Designing a minibinder against an EthD family reductase

Our target is an EthD family reductase from Sphingomonas, possibly just one domain of it, with this sequence: MYILTITFANSTGATFDFDYFRNDHLPKIGRAFGPYGLGYASVLRGEEGVDGKAPPYFATVILSFREESGARDALASGDGQALLDDMAAFTNTKPVLQFNTPVA

We start from a helical minibinder of 94 residues: SEAAEKVRASVEALAEKAEEAREQLQRLIDSGAPLSLEWFELEQQLLFNRLVARSYEDDPDVSEDAKQRFADILEKVNELLETLEEAMAEAAAQ

Backbone model:
């Protein structure tokens, strides 16, 4: 299992259209990345830091792939690059993208 | 065409994932597995597979043959979700 995480840091003026992401962007992810072994996507809304302050991240996306090669190839593909370009439709921020492996 | 090849690849991926989910569900049932994160992860996989398959229902760029294949996958996924829900309820009652 190989996990692509996409984190959106909370900053002044940052916006994220969760309705567009859920209804429009997420199906595009599934269509394009399914053939690369994407199992599911999870989208988290940042509510609050555990210290009671504004959340450090207002959104987190988790993409679970079967294998490392699938995750890397999906992101590098023409459709993967088009999905990155589509981010302007739902956010005015630049996320951090990271590959991860499960520890447990 | 390239577009048609991508749709075919998506059909194949969804069909493969539905069959893998069926096999995993059967293993959980046969083993008498207690309710765990494994059951919930399987549910998430099926719900996501359904979301993707449904996105093709009214897509004007998808052939009727491909739409039928997605509809067949949807039927399988919905049946698996019903079975999963029942099995999770039984596992929770143990």
């Amino acid at each position: 299992m190989y996990i692509l995480t996409i984190t959106f840091a909370n900053s002044t003026g940052a916006t994220f259209d969760f309705d567009y992401f859920r209804n429009d962007h997420l199906p595009k992810i599934g269509r394009a990345f399914g053939p690369y072994g994407l199992g599911y996507a999870s989208v988290l809304r940042g509510e609050e830091g555990v210290d009671g302050k504004a959340p450090p991240y207002f959104a987190t996306v988790i993409l679970s792939f079967r294998e490392e090669s699938g995750a890397r190839d999906a992101l590098a593909s023409g459709d993967g690059q088009a999905l990155l370009d589509d981010m302007a439709a739902f956010t005015n921020t630049k996320p951090v993208l990271q590959f991860n492996t499960p520890v447990a | 065409s390239e577009a048609a090849e991508k749709v075919r690849a998506s059909v194949e991926a969804l069909a493969e994932k539905a069959e893998e989910a069926r096999e995993q569900l059967q293993r959980l049932i046969d083993s008498g597995a207690p309710l765990s994160l494994e059951w919930f992860e399987l549910e998430q996989q099926l719900l996501f597979n359904r979301l993707v398959a449904r996105s093709y229902e009214d897509d004007p760029d998808v052939s009727e043959d491909a739409k039928q294949r997605f509809a067949d996958i949807l039927e399988k996924v919905n049946e698996l979700l019903e079975t999963l829900e029942e099995a999770m309820a039984e596992a929770a009652a143990q």

The structures and binding changes we discuss are computational predictions, not experimental observations.

The site on the target runs from a helix bearing L26, P27, G30, R31, G34 and P35, through G37 and L38, into a strand bearing G39, Y40 and A41. The binder covers it with its first two helices, while its K6, E20 and D59 form salt bridges with target D79, R66 and R31. Each mutant is made from, and compared with, the current lead, our best design so far.

We begin with E16A+F48K. Binder E16 grazes target R66, while F48 nestles against target L26, G30, L38, Y40 and A41. Following these replacements, the predicted complex is far less stable, and no reliable pose emerges. Burying a charge where a ring sat is a plausible cause, though the pair is tested only together.

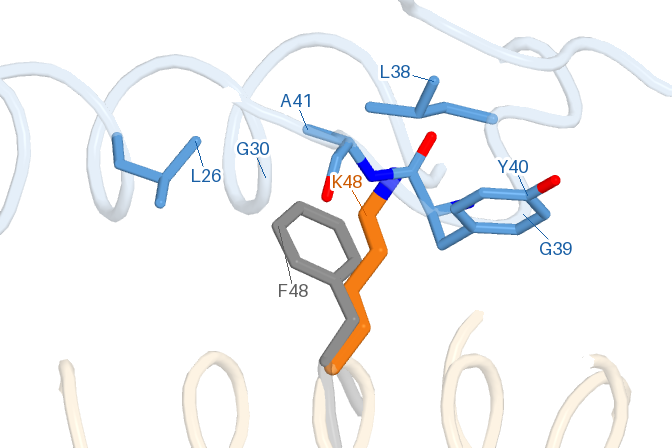
F48K, overlaid on the earlier pose near target L26, L38 and Y40, with the old side chain gray, the new one orange and target residues blue. Dashes in these pictures mark polar contacts in a single prediction; the text follows the consensus of the predictions, so the two can differ.

Q45I changes a glutamine on the second helix that rests against target Y40. This replacement is predicted to favor binding, and it becomes the current lead. Isoleucine only brushes target G39 and Y40, and binder K17 loses a hydrogen bond to the target's L38 backbone, so the contacts don't readily explain the gain.

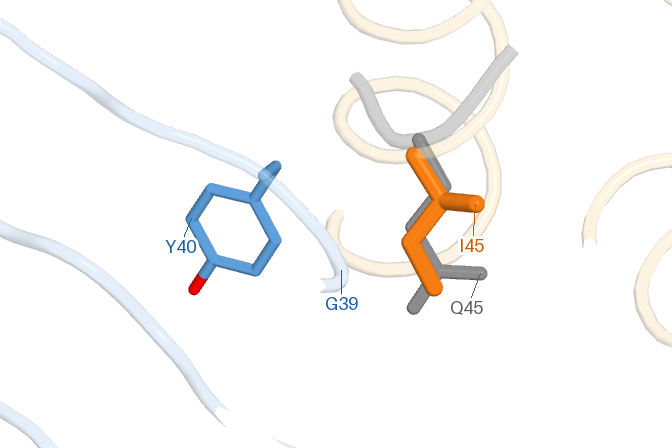
Q45I beside target G39 and Y40.

F48Y adds a hydroxyl to the ring lying between the target's helix and strand. Against the current lead, the computed outcome is a loss. Tyrosine keeps the packing and hydrogen-bonds to the backbone of target L26 and G30, but perhaps that cannot repay the cost of stripping water from the hydroxyl.

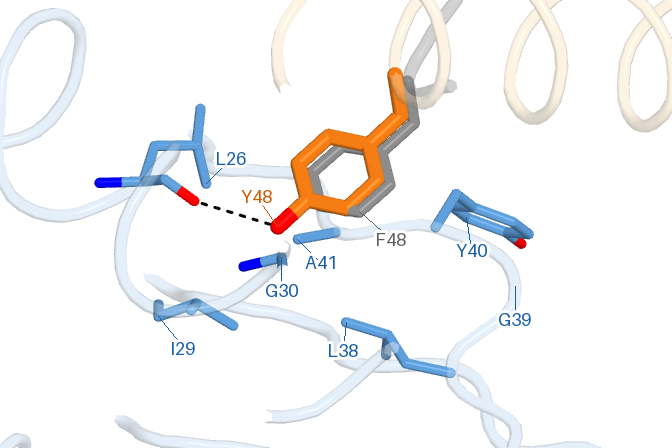
F48Y among target L26, G30, L38 and Y40.

Q44L+F48V changes that same ring and a glutamine touching target Y40. Once both replacements are made, the binder is expected to grip far more loosely. There is no trustworthy pose to inspect. Valine may be too short to fill the ring's space, though leucine could contribute too.

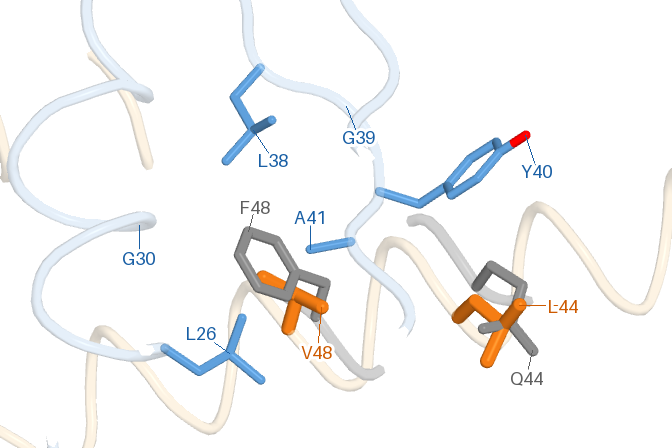
Q44L+F48V near target L26, L38 and Y40.

K17W replaces a first-helix lysine that now only skims target L38 and G39. As a result, predicted affinity is gained, and we carry K17W forward. Tryptophan lies against target G37, L38, G39 and R66 and hydrogen-bonds to the L38 backbone. Glycines leave the backbone accessible, which probably suits a broad, flat ring.

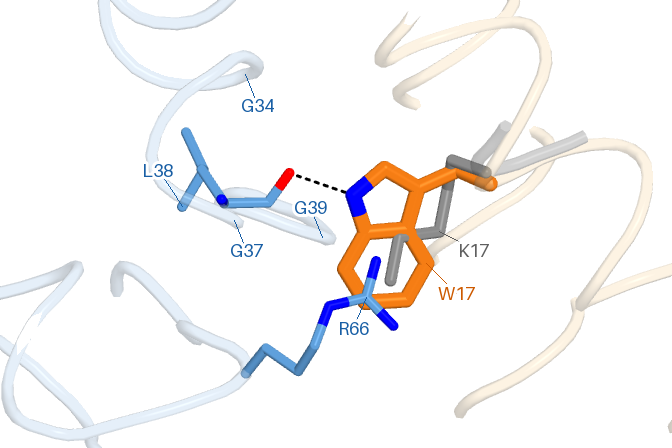
K17W beside target G37, L38, G39 and R66.

In I45V+Y56H, the isoleucine lightly touches target G39 and Y40, and the tyrosine leans on target R31. The modelled complex comes out much less stable. Both new residues keep those contacts, but target R31 loses its salt bridge with binder D59 and a backbone hydrogen bond with binder S55. That disturbance may be the cause, though we cannot assign it to either replacement.

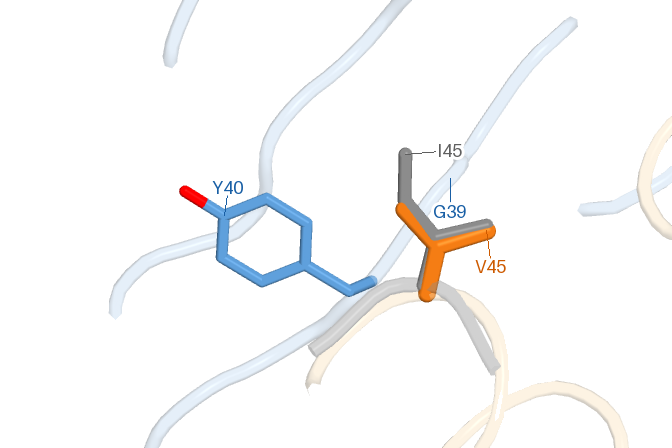
I45V next to target G39 and Y40.

W17H puts a smaller ring in place of the tryptophan covering target G37 through G39 and R66. This is predicted to disfavor binding. Histidine meets only target G34 and lacks the bond to L38, suggesting it is too small to span this loop.

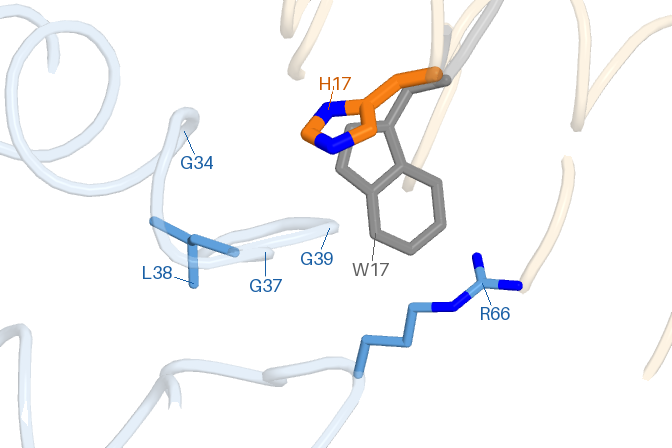
W17H near target G34, L38 and R66.

F48Q takes us back to the phenylalanine amid target L26, G30, L38, Y40 and A41. The predicted outcome is a large loss. Glutamine keeps only Y40, although binder I45 now settles against target G39. A flexible, polar side chain seems a poor match for this hydrophobic patch.

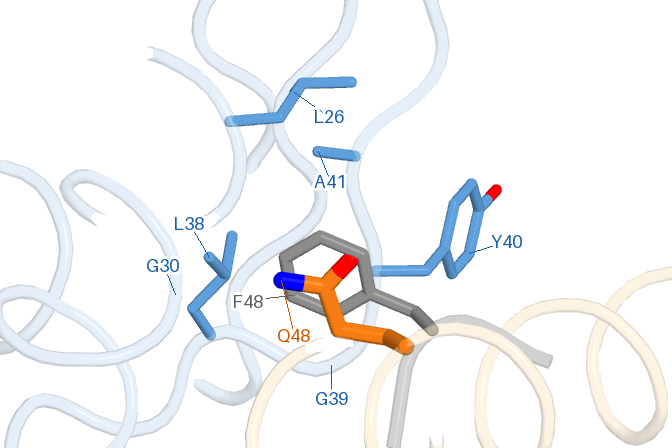
F48Q among target L26, L38, Y40 and A41.

Now consider L14Y+L51M. Binder L14 has no lasting target contact, while L51 sits on target L26 and P27. With both made, the binder is expected to grip more tightly, and this becomes the current lead. Tyrosine covers target G30 and G34 and hydrogen-bonds to the G30 backbone, methionine keeps leucine's partners, and binder E41 gains a hydrogen bond to target Y40. Fuller coverage of the target helix may help, but neither replacement earns the credit alone.

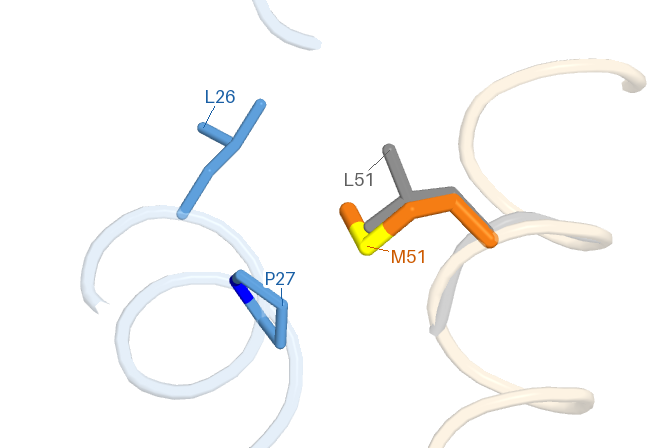
L51M beside target L26 and P27.

We try F48Y in this new background, where phenylalanine still touches the target's helix and strand. Predicted affinity is again lost. The backbone bonds to target L26 and G30 reappear, but packing against L26 goes, as does binder E41's bond to target Y40. The patch apparently prefers a wholly nonpolar ring.

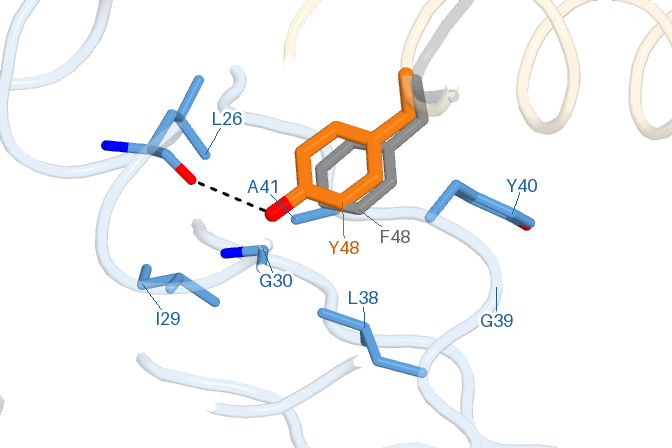
F48Y with target L26, I29, G30 and Y40.

S10N lengthens a serine that just reaches target R31 and P35. Afterward, the modelled complex is about equally stable, so serine stays. Asparagine rests on both and bonds to the R31 backbone, and binder Q44 bonds to target S42. However, binder A13 loses target G34, and binder E41 and I45 lose interactions with target Y40, so the changes may cancel.

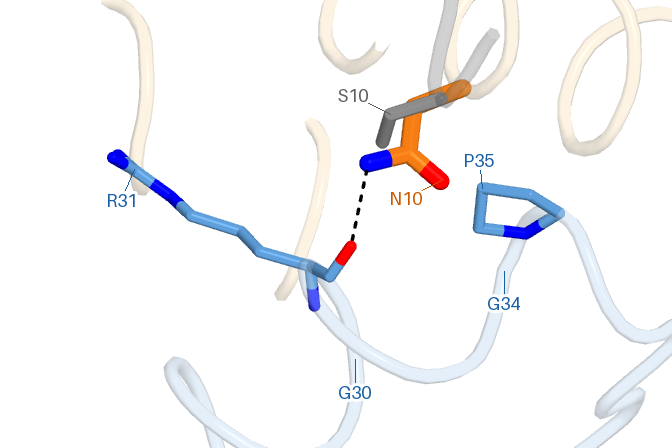
S10N near target R31 and P35.

E2K+A13V alters a glutamate without a regular target partner and an alanine sitting against target G34. Together they strongly disfavor predicted binding. Lysine finds no partner either, while valine touches target G34 and P35. Valine may crowd a close approach between helices, though the charge reversal could also matter.

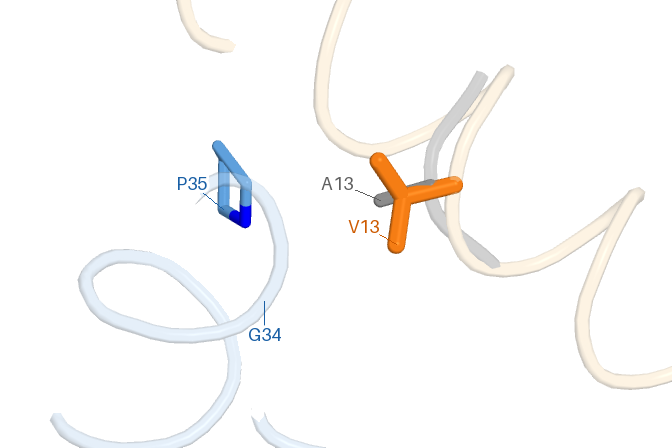
A13V facing target G34 and P35.

N49A+E85A trims residues on the second and third helices, neither in sustained contact with the target. The computed outcome is a wash, and the current lead stands. The alanines make no lasting contact either, so these side chains look dispensable here.

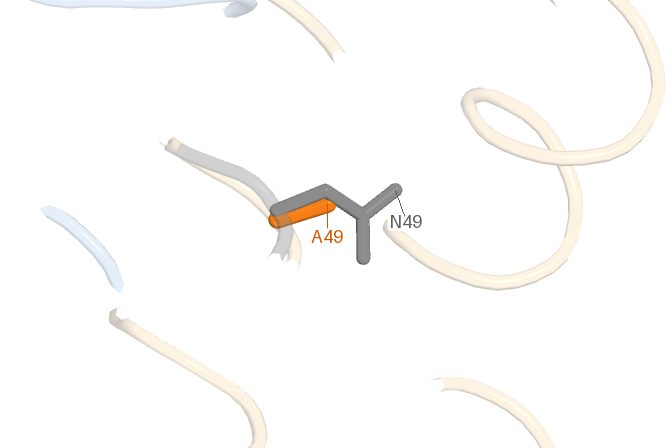
N49A, with no target residue close enough to draw.

E20Q removes the charge from the glutamate paired with target R66. The binder is expected to hold on about as tightly, and we keep glutamate. Glutamine hydrogen-bonds to R66, which apparently serves as well as the salt bridge.

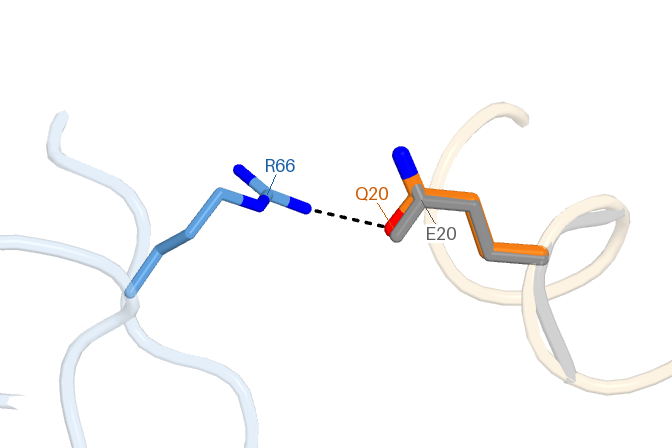
E20Q beside target R66.

Y14I+Q44E replaces the tyrosine on target G30 and G34 and the glutamine on target Y40. Predicted affinity is essentially neither gained nor lost, so the current lead stays. Isoleucine gives up the tyrosine's contacts, while glutamate remains on Y40. Binder W17 picks up target G37, and binder N49 bonds to the target's G39 backbone, possibly compensating.

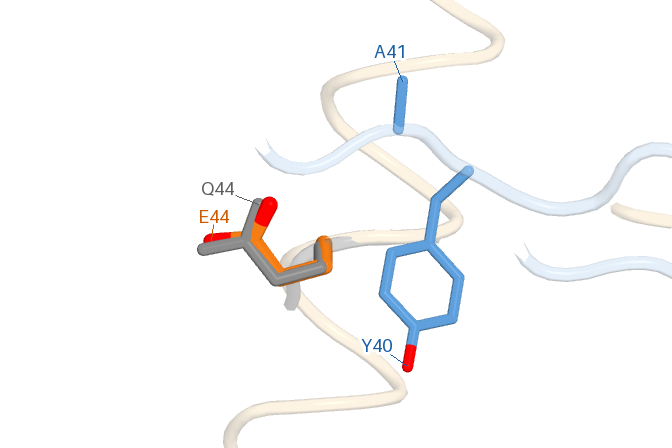
Q44E near target Y40 and A41.

S55W replaces a serine hydrogen-bonded to target R31. Following this change, the computed complex is far less stable. Tryptophan reaches target L26 and P27 but keeps only the backbone bond with R31. Binder F48 and M51 both lose target L26, and binder E41 loses its bond to target Y40. The bulky ring probably displaces its neighbors.

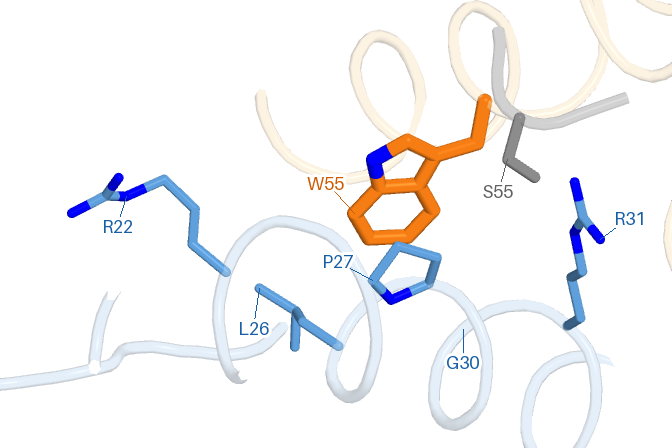
S55W among target L26, P27 and R31.

A13V now comes alone, at the alanine against target G34. It is predicted to disfavor binding strongly, so the earlier loss needs no help from E2K. Valine again touches target G34 and P35. The contacts alone don't explain the penalty, but a branched side chain may wedge the helices apart.

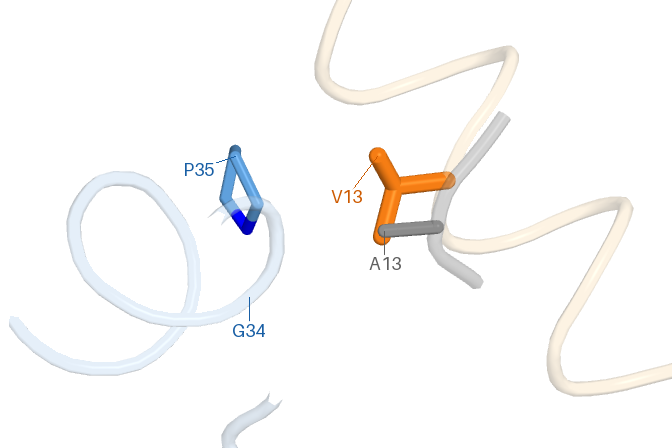
A13V beside target G34 and P35.

E16R reverses the charge of the glutamate grazing target R66. The predicted outcome is a wash, and glutamate stays. Arginine puts a like charge near R66, but perhaps surrounding water screens the repulsion.

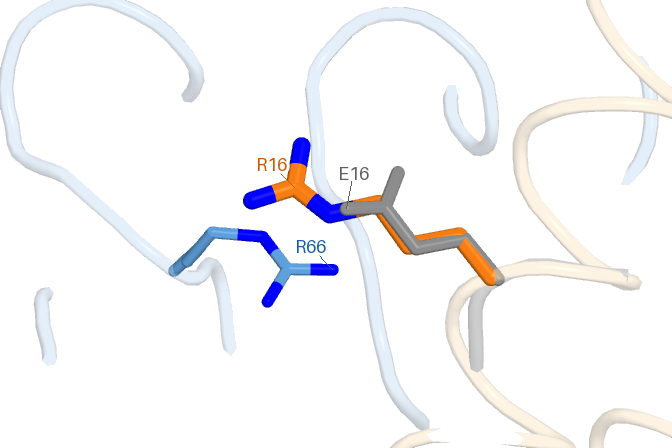
E16R near target R66.

Our best design therefore carries L14Y+K17W+Q45I+L51M. It has a confidently modelled interface and is predicted to bind far better than the start. Its sequence is: SEAAEKVRASVEAYAEWAEEAREQLQRLIDSGAPLSLEWFELEQILLFNRMVARSYEDDPDVSEDAKQRFADILEKVNELLETLEEAMAEAAAQ

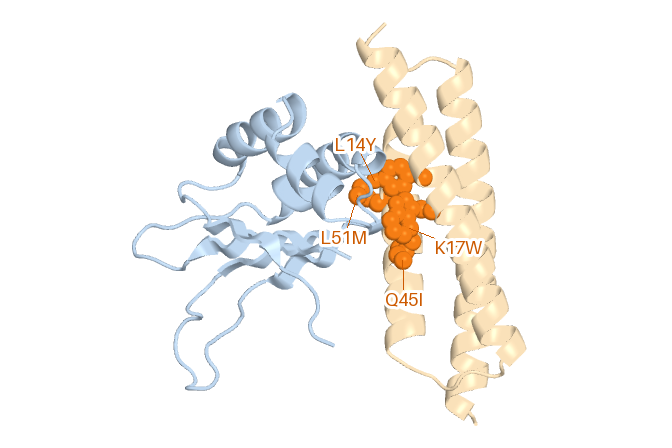
The whole final complex, with the target pale blue, the binder pale orange and side chains that differ from the start as orange spheres.

So what does this target want? At the center, the predictions favor phenylalanine at binder position 48, against target L26, G30, L38, Y40 and A41. They favor a broad tryptophan at 17 over the target's glycine-rich loop, and isoleucine over glutamine at 45. Tyrosine at 14 and methionine at 51 help as a pair, though the tyrosine may not be essential. Binder positions 13 and 55 do best small, and S55, Y56 and D59 appear worth preserving around target R31. Charge at binder positions 16 and 20 matters little in the mutants tried. The predictions advise against polar or smaller side chains at 48, a smaller ring at 17, and added bulk at 13 or 55, even when that bulk makes new contacts.